# A nanobody against a Streptomyces response regulator

The starting design is a nanobody whose three binding loops, CDR1 to CDR3, and nearby framework lie against a response regulator transcription factor from Streptomyces rochei. All structures and outcomes here are model predictions, and none comes from an experiment.

Target sequence: MRNPSVPGQPLTPGQLAALRLAASGYTSRQIAARLGNTTESGVHLRLKEATVRLGARSRTHAVVIALRRRIIRFDDIEPATEPTPAEEGRADRAYWTTRYDA

Starting nanobody: EVQLVESGGGLVQAGGSLRLSCVASGITIKDRAMAWYRQPPGNERDWVATITIDGTSYADSVKGRFTVSRDNAKNTLYLQMNSLEPEDTATYYCWDWYSQIWGQGTLVTVSS

Folding the sequences together gives this model.
């Protein structure tokens, strides 16, 4: 692929799909698995190109810019995970109510 | 659901001007990231212009000649095309970044 991304170009559907999942906190490997038609390296490339097209300095900045421009919406972002009592395999009840806030 | 309807295309002499319109329904276009694309006969769609809350961007081939804008009260996106050239002949589409929805297109033919 020799057509470099230019700031201001719209994201492709693949770039947008990857960025939405990245905004929900998924790794490139997890994104590839969820999309099912690409590899981890393909996702990495989509996110790199999306960052360039948004004019962002980093993936973090790209997510914020996309939210600011309403390219993705807060409602599209999966909520923070909450621990479940059974998943931790512990009887410590104080630990059961701990939240993993970002 | 989201619907985008383009209009304003037609036949124009080289050097002339046209203003294309894209009326949106199912979404409110204020502050949304939207774009214009064009598809020349027998070719793929090419990006033309983008408007976001942060401003506008243009493909090099149309800079200085085309202007994207919107009228929030009419929920309508515009593309003002000046100094038209035969190479601008294409079907023009408006496009919503978020929903990834295209309009049906409007044909612009520029005669030499």
């Amino acid at each position: 692929m020799r057509n470099p991304s230019v700031p201001g170009q719209p994201l492709t559907p693949g770039q947008l799909a990857a960025l939405r999942l990245a905004a929900s906190g998924y790794t490139s490997r997890q994104i590839a698995a969820r999309l099912g038609n690409t590899t981890e390296s393909g996702v990495h490339l989509r996110l790199k190109e999306a960052t360039v097209r948004l004019g962002a300095r980093s993936r973090t900045h790209a997510v914020v810019i996309a939210l600011r421009r309403r390219i993705i919406r807060f409602d599209d972002i999966e909520p923070a995970t909450e621990p479940t009592p059974a998943e931790e395999g512990r009887a410590d009840r104080a630990y059961w109510t701990t939240r993993y806030d970002a | 659901e989201v619907q985008l309807v383009e209009s304003g295309g037609g036949l124009v002499q080289a050097g002339g001007s046209l203003r294309l319109s894209c009326v949106a329904s199912g979404i409110t276009i204020k502050d949304r990231a939207m774009a214009w694309y064009r598809q020349p006969p027998g070719n793929e769609r090419d990006w033309v212009a983008t408007i976001t809350i942060d401003g506008t961007s243009y493909a090099d081939s149309v800079k200085g000649r085309f202007t994207v804008s919107r009228d929030n009260a009419k929920n309508t996106l515009y593309l003002q095309m000046n100094s038209l050239e035969p190479e601008d002949t294409a079907t023009y589409y408006c496009w919503d970044w978020y929903s990834q929805i295209w309009g049906q297109g409007t044909l612009v033919t520029v005669s030499s």

Residues are numbered sequentially along each chain, not by an antibody scheme. The binder's Tyr37, Trp47, Trp95 and Trp97 gather around Pro10 in the target's N-terminal loop. CDR2 faces the target's Gly8, Arg68 and Arg69, and CDR1 forms backbone hydrogen bonds with its Arg69 and Arg70. In CDR3, Tyr98 lies along the target's Ile72, Arg73 and Asp76, while Gln100 meets its Pro13 and Leu16.

Each trial mutates the parent, the best design so far, and is compared with it. Mutations always refer to the binder.

## CDR2 and the target's arginines

Problem 1. What does Ile53Ser do in CDR2?

Solution. Predicted binding is weaker. Ile53 rests against the target's Arg68 and Arg69, whereas the serine variant cannot be placed reliably. Arginine has a hydrocarbon stem beneath its charged tip, and serine probably covers it poorly.

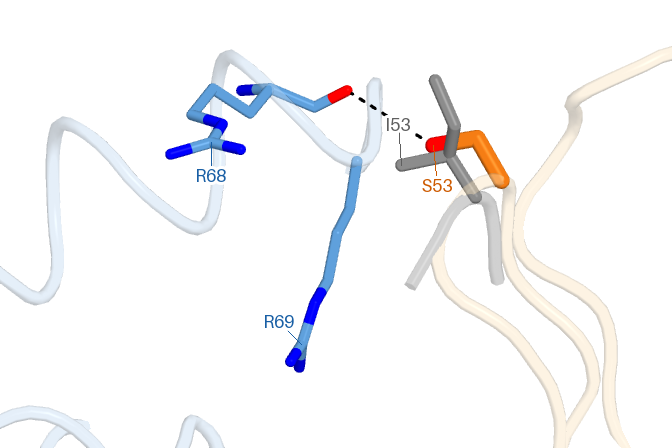
Ile53Ser beside target Arg68 and Arg69, with the old side chain gray, the new one orange and target residues blue. These views use one predicted model apiece and draw its polar contacts as dashes; the text counts only contacts that most of the models share.

Problem 2. How do Ile53Trp and Ser57Arg in CDR2 fare together with Tyr98His in CDR3?

Solution. Predicted affinity decreases sharply, and no dependable pose emerges. The mutations add bulk beside the target's Arg68 and Arg69, put a charge where serine grazed its Gly8, and replace the tyrosine bonded to its Asp76. Their effects cannot be separated.

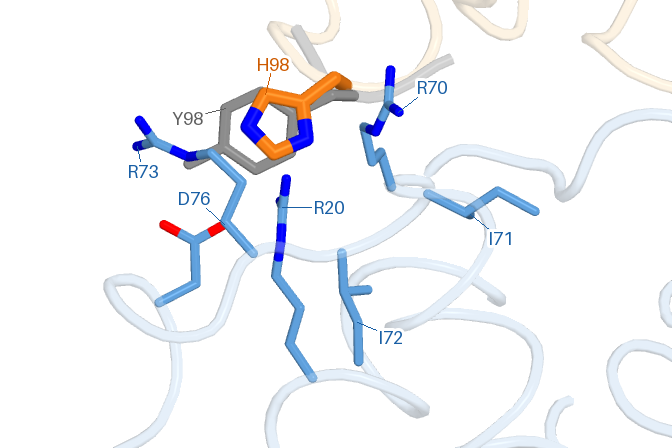
Tyr98His with target Arg20, Arg70, Ile71, Ile72, Arg73 and Asp76.

Problem 3. What follows from Ser57Tyr alone?

Solution. The variant is expected to be a much stronger binder and becomes the parent. Serine only brushes the target's Gly8, but tyrosine lies against Pro7 and Gly8 and hydrogen-bonds to Arg69. Its flat ring likely suits the exposed backbone at glycine while carrying a hydroxyl out to the arginine. The binder's Thr50 and Trp97 also settle against Gly8, although Ile53 and Asp54 lose their packing with Arg69.

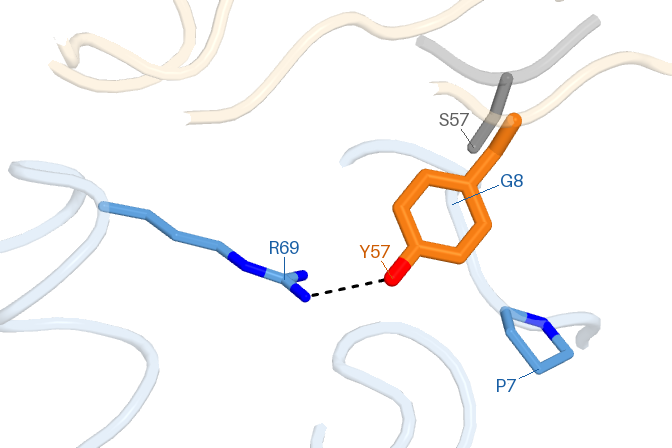
Ser57Tyr with target Pro7, Gly8 and Arg69.

Problem 4. What is the effect of Asp54Tyr, also in CDR2?

Solution. It is expected to hurt badly. Asp54 forms salt bridges with the target's Arg68 and Arg69, which neutral tyrosine cannot do. The variant's placement is uncertain, but lost charge pairing is a plausible cause.

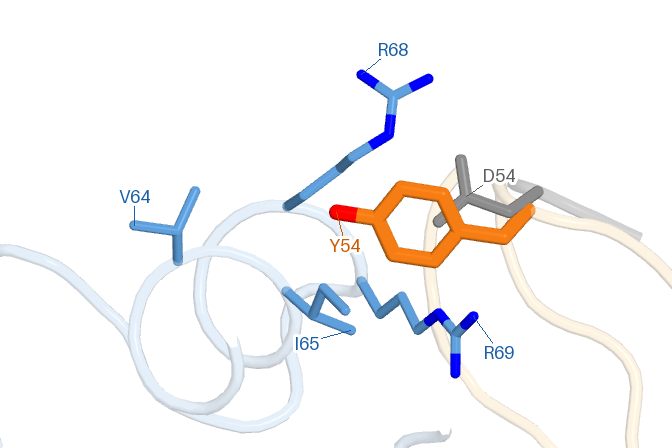
Asp54Tyr laid onto the parent's pose, near target Val64, Ile65, Arg68 and Arg69.

Problem 5. How does Ile53Asp compare with the parent?

Solution. Predicted binding is much weaker. Asp53 trades packing against the target's Arg68 for a salt bridge with it. Meanwhile, the binder's Asp54 stops packing against Arg68, and its Asp31 loses a salt bridge with the target's Arg70. One new charge pair apparently does not repay the lost nonpolar contact and the disturbance nearby.

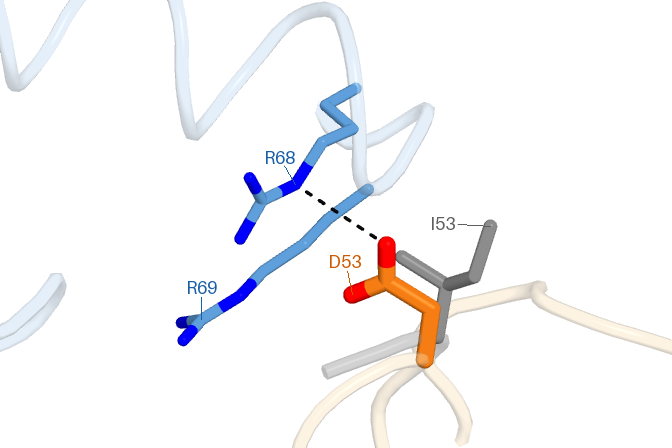
Ile53Asp beside target Arg68 and Arg69.

## Where CDR1 and CDR2 meet the target

Problem 6. What happens with Ala33Lys in CDR1?

Solution. Predicted affinity falls steeply. Ala33 touches the target's Ile71 and shares a backbone hydrogen bond with its Arg69. No trustworthy complex is found with lysine, which may be too long and too positive for such close quarters.

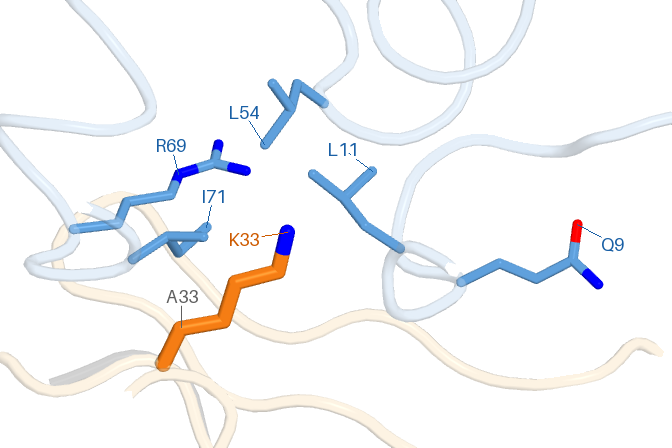
Ala33Lys laid onto the parent's pose, near target Gln9, Leu11, Leu54, Arg69 and Ile71.

Problem 7. How does Ile53Tyr fare?

Solution. It is inferior by the score. Tyrosine reaches both Arg68 and Arg69 on the target, where isoleucine reaches only Arg68. However, the binder's Asp54 loses its packing and salt bridge with Arg68, and Asp31 loses its bridge to the target's Arg70. The larger ring seems to gain contact at its neighbours' expense.

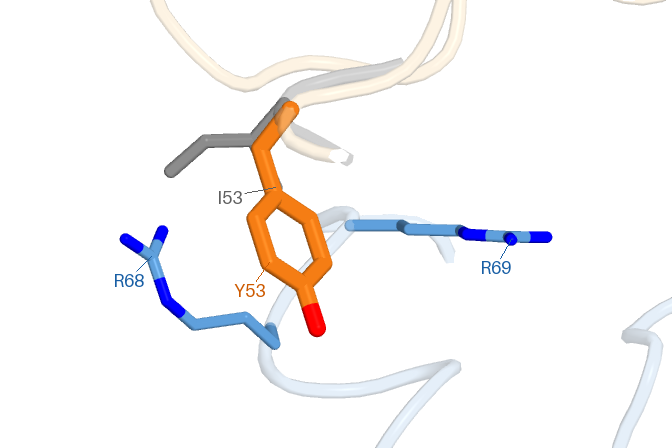
Ile53Tyr beside target Arg68 and Arg69.

Problem 8. What does Asp54Arg do?

Solution. This variant is expected to be a far weaker binder. The salt bridges from position 54 to the target's Arg68 and Arg69 vanish, the nanobody takes a different pose, and Arg54 finds no lasting partner. Together with the tyrosine trial, this suggests that the negative charge matters.

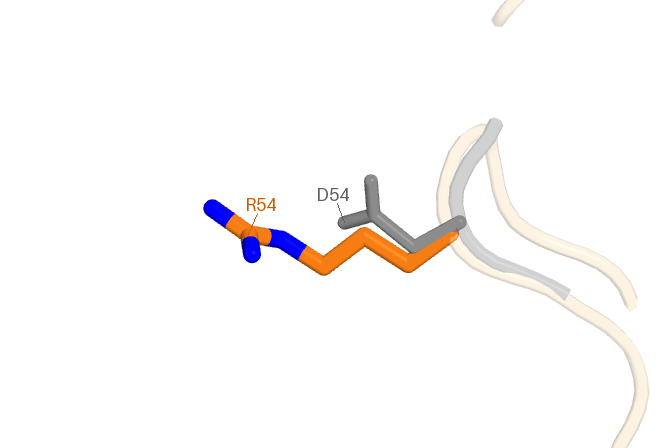
Asp54Arg with the parent laid onto the new pose, where no target residue is close enough to be drawn.

Problem 9. What results from combining Ala33Lys, Thr50Ala and Gln100Asn, one in each loop?

Solution. Predicted binding is far weaker, with no reliable placement. Alanine removes Thr50's hydrogen bond to the target's Gly8, and asparagine shortens the side chain that meets its Pro13 and Leu16. Ala33Lys is already very damaging alone, so little can be concluded about the other two.

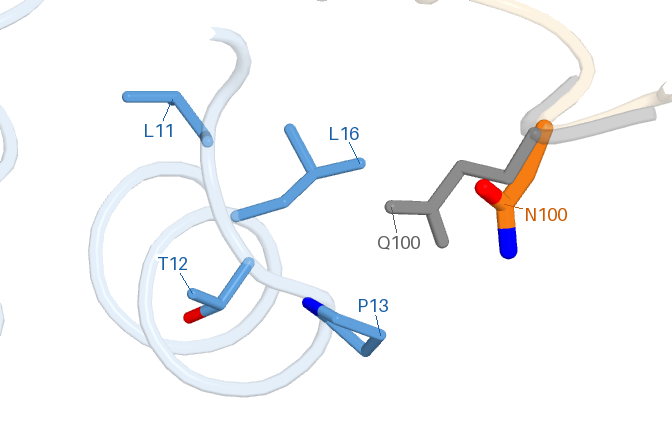
Gln100Asn laid onto the parent's pose, near target Leu11, Thr12, Pro13 and Leu16.

Problem 10. What about Thr50Glu in CDR2?

Solution. It is expected to hurt severely. Thr50 sits against the target's Gly8 and bonds to its backbone, while the glutamate variant has no convincing pose. A longer, charged side chain probably fits poorly against this uncharged stretch of loop.

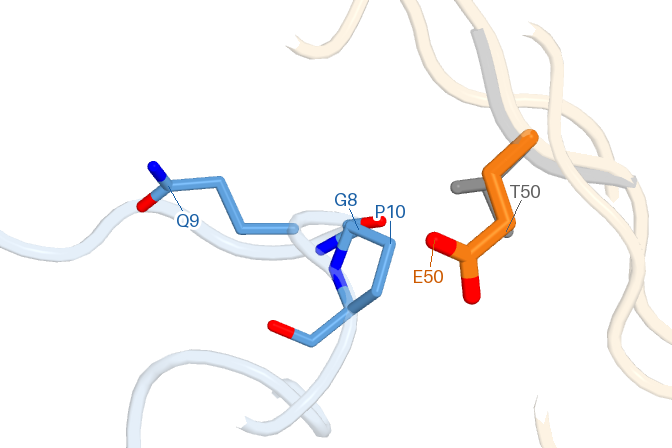
Thr50Glu laid onto the parent's pose, near target Gly8, Gln9 and Pro10.

## CDR3 and the middle of the interface

Problem 11. How does Tyr98Arg affect the design?

Solution. Predicted affinity decreases. In this parent, Tyr98 lies along the target's Ile71, Ile72, Arg73 and Asp76 and hydrogen-bonds to the last two. Arginine keeps much of the packing and adds Arg70, but loses both bonds and brings a positive charge close to Arg73. These costs apparently outweigh a new bond from the binder's Gln100 to the backbone of the target's Leu11.

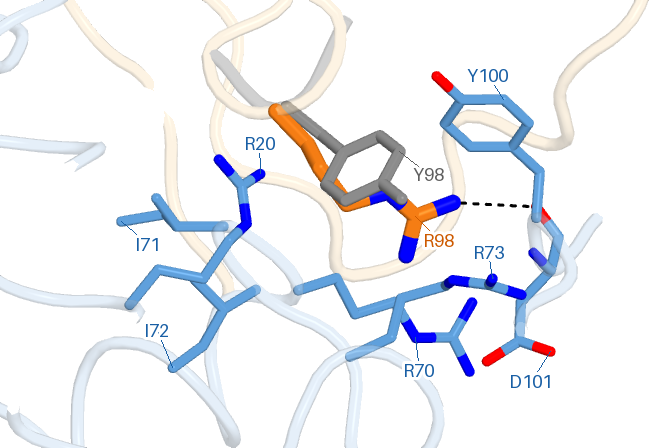
Tyr98Arg with target Arg20, Arg70, Ile71, Ile72, Arg73, Tyr100 and Asp101.

Problem 12. What comes of Thr52Tyr and Ile53Pro in CDR2, together with Trp97Leu in CDR3?

Solution. Predicted binding is stronger, and all three pass into the new parent. Tyr52 keeps threonine's contact with the target's Arg69, and also lies against Gly8 and bonds to its backbone. Pro53 rests on Arg69, where isoleucine touched Arg68. Leu97 retains the target's Pro10 and Ile71 but gives up Gly8 and Gln9.

CDR1 loses its backbone bonds to the target's Arg69 and Arg70, as well as the Asp31 salt bridge. The smaller leucine may make room for tyrosine at Gly8, but this trial cannot apportion the credit.

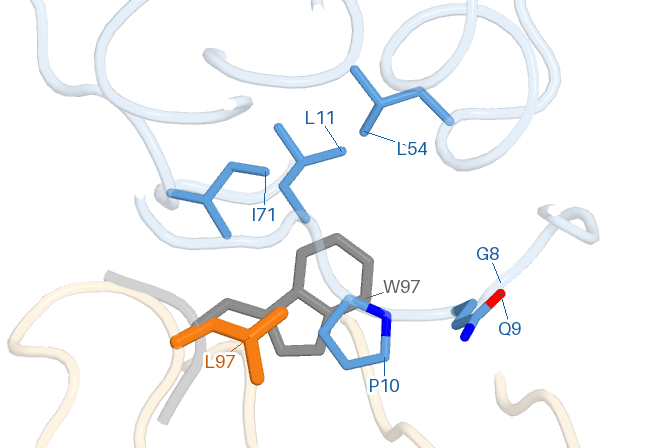
Trp97Leu with target Gly8, Gln9, Pro10, Leu11, Leu54 and Ile71.

Problem 13. How do Ala33Leu, Tyr52Ser and Leu97Ile fare together?

Solution. The variant is far inferior by the score, and its position is unresolved. Leucine adds bulk where Ala33 skims the target's Arg69 and Ile71, serine removes the ring at Gly8, and isoleucine changes the branching beside Pro10. Any of these could be responsible.

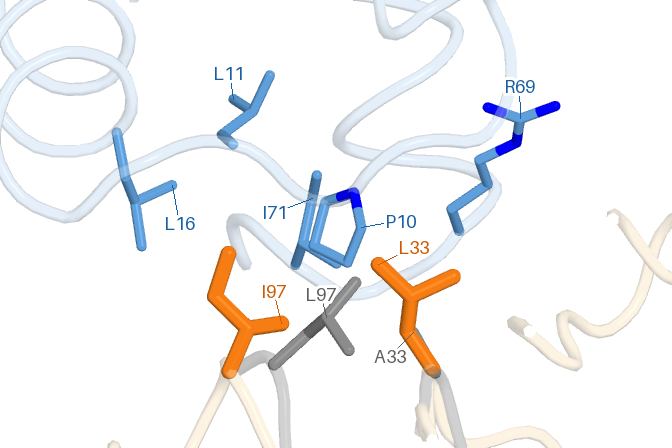
Leu97Ile and Ala33Leu laid onto the parent's pose, near target Pro10, Leu11, Leu16, Arg69 and Ile71.

Problem 14. What does Tyr98Ser do?

Solution. Predicted affinity drops sharply. Tyrosine covers the target's Ile71, Arg73 and Asp76 and bonds to Asp76, whereas serine merely grazes Arg70. The binder's Leu97 also leaves the target's Pro10, and Gln100 leaves Leu16. Tyr52 gains contact with Ile71, and the binder's Arg32 moves away from the like-charged Arg73, but neither compensates. A hydroxyl seems insufficient without the ring that positions it.

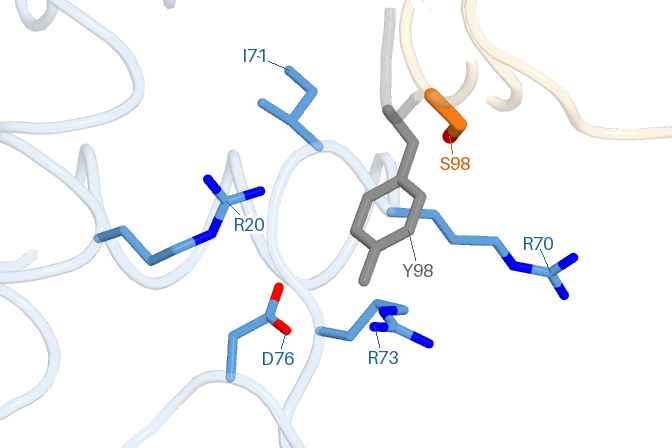
Tyr98Ser with target Arg20, Arg70, Ile71, Arg73 and Asp76.

## Around the target's Gly8 and Pro10

Problem 15. What is the effect of Thr50Val?

Solution. It is expected to help, and this variant becomes the parent. Valine has threonine's shape with a methyl in place of the hydroxyl, and it exchanges the bond to the target's Gly8 for packing against Pro10. The binder's Tyr98 regains a backbone bond to the target's Arg20, while Trp47 loses contact with Val6 and Gly8. With Tyr52 also bonded to Gly8, a nonpolar group may be more useful here, consistent with the glutamate result.

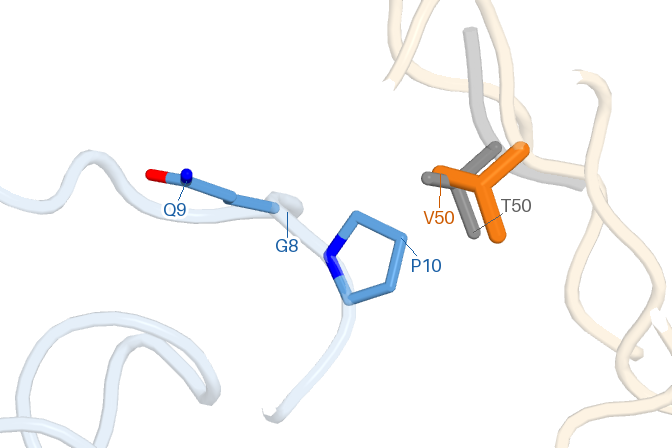
Thr50Val with target Gly8, Gln9 and Pro10.

Problem 16. What follows from Tyr52Lys, Tyr57Asp and Tyr98Trp together?

Solution. Predicted binding is much weaker, and no credible pose appears. Charged side chains replace both rings that lie on the target's Gly8, and tryptophan replaces the tyrosine bonded to its Asp76. The loss cannot be assigned to any one mutation.

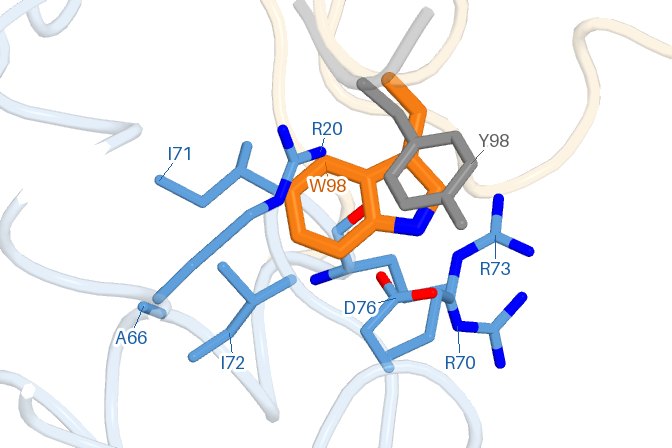
Tyr98Trp laid onto the parent's pose, near target Arg20, Ala66, Arg70 to Arg73, and Asp76.

Problem 17. How does Tyr52Phe compare?

Solution. It is expected to be a weaker binder. Phenylalanine stays against the target's Arg69 but loses both the hydrogen bond and the packing at Gly8. Since only a hydroxyl is removed, that group probably holds the ring against the target's loop.

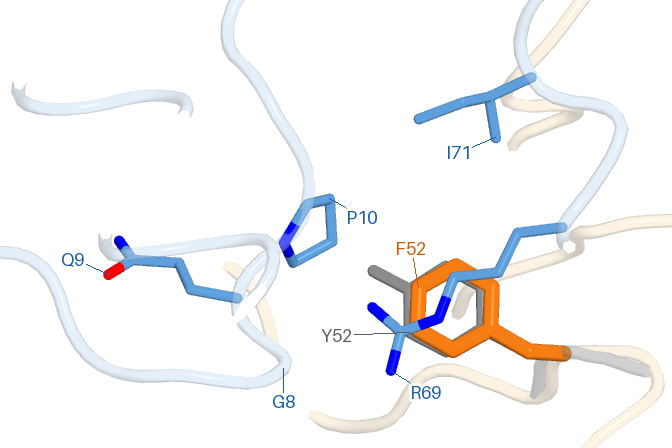
Tyr52Phe with target Gly8, Gln9, Pro10, Arg69 and Ile71.

Problem 18. What happens when Leu97Trp restores the starting residue?

Solution. Predicted affinity decreases greatly. Tryptophan keeps the target's Pro10 but swaps Ile71 for Leu11. The binder's Tyr52 picks up Ile71, while Tyr98 loses both Ile71 and Ile72. In this parent, the large ring appears to disturb its neighbour's fit, which supports leucine alongside the current CDR2.

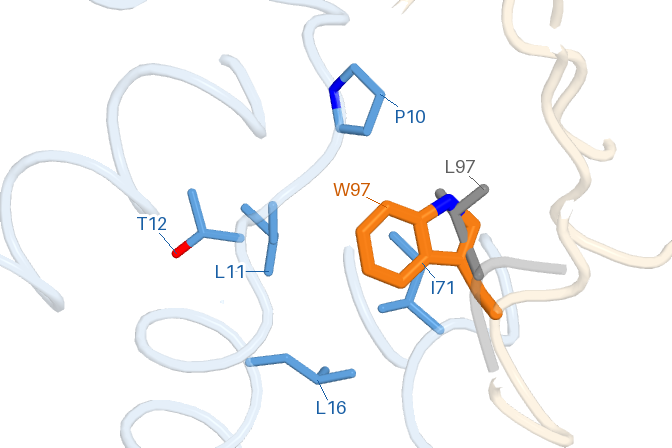
Leu97Trp with target Pro10, Leu11, Thr12, Leu16 and Ile71.

Problem 19. What does Leu97Lys do?

Solution. It is expected to hurt greatly. Leucine sits between the target's nonpolar Pro10 and Ile71, and the lysine variant cannot be positioned with confidence. Burying a charge there is probably costly.

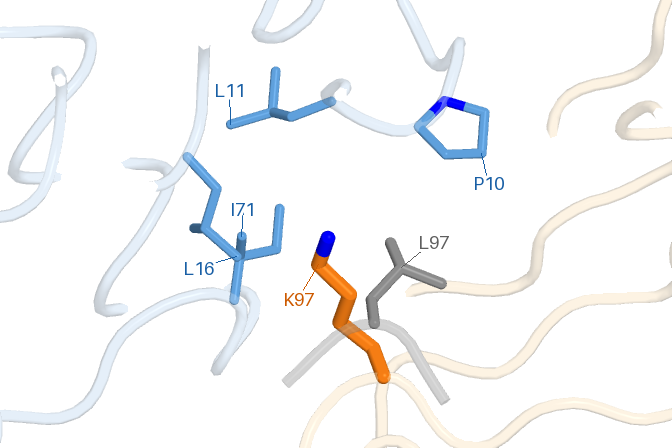
Leu97Lys laid onto the parent's pose, near target Pro10, Leu11, Leu16 and Ile71.

## The assembled interface

The best design comes from trial 15 and carries Thr50Val, Thr52Tyr, Ile53Pro, Ser57Tyr and Trp97Leu. Its modelled interface is confident, and it is expected to be a far stronger binder than the starting nanobody.

Final nanobody: EVQLVESGGGLVQAGGSLRLSCVASGITIKDRAMAWYRQPPGNERDWVAVIYPDGTYYADSVKGRFTVSRDNAKNTLYLQMNSLEPEDTATYYCWDLYSQIWGQGTLVTVSS

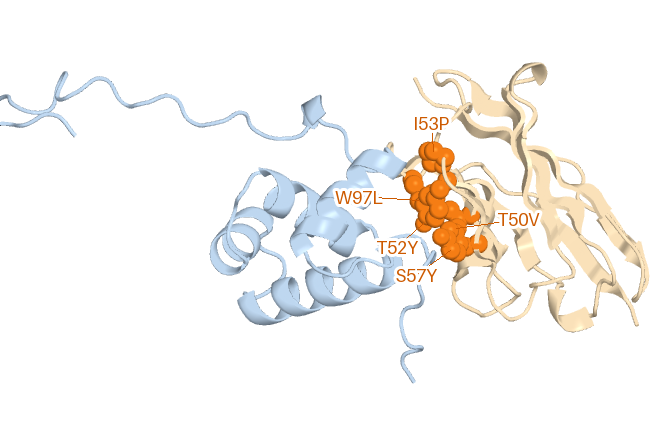
The final complex, with the target pale blue, the binder pale orange and side chains that differ from the start as orange spheres.

The predictions favor nonpolar cover for the target's Pro10, supplied by the binder's Tyr37, Trp47, Val50 and Leu97. Position 50 does best with a small uncharged side chain, and position 97 with a medium aliphatic one that also reaches the target's Ile71.

They also favor three binder tyrosines that each combine packing with a hydrogen bond: Tyr52 to the target's Gly8 backbone, Tyr57 to its Arg69, and Tyr98 to its Asp76. Beside Arg69, the binder appears to need a negative charge at 54 and a compact nonpolar residue at 53, though proline is never tested alone.

The predictions argue against positive charges at binder positions 33, 54, 97 and 98, and against acids at 50 and 53. They likewise disfavor large rings at 53 and 54, tryptophan at 97 once CDR2 is remodelled, and trimming away the hydroxyl at 52 or the ring at 98.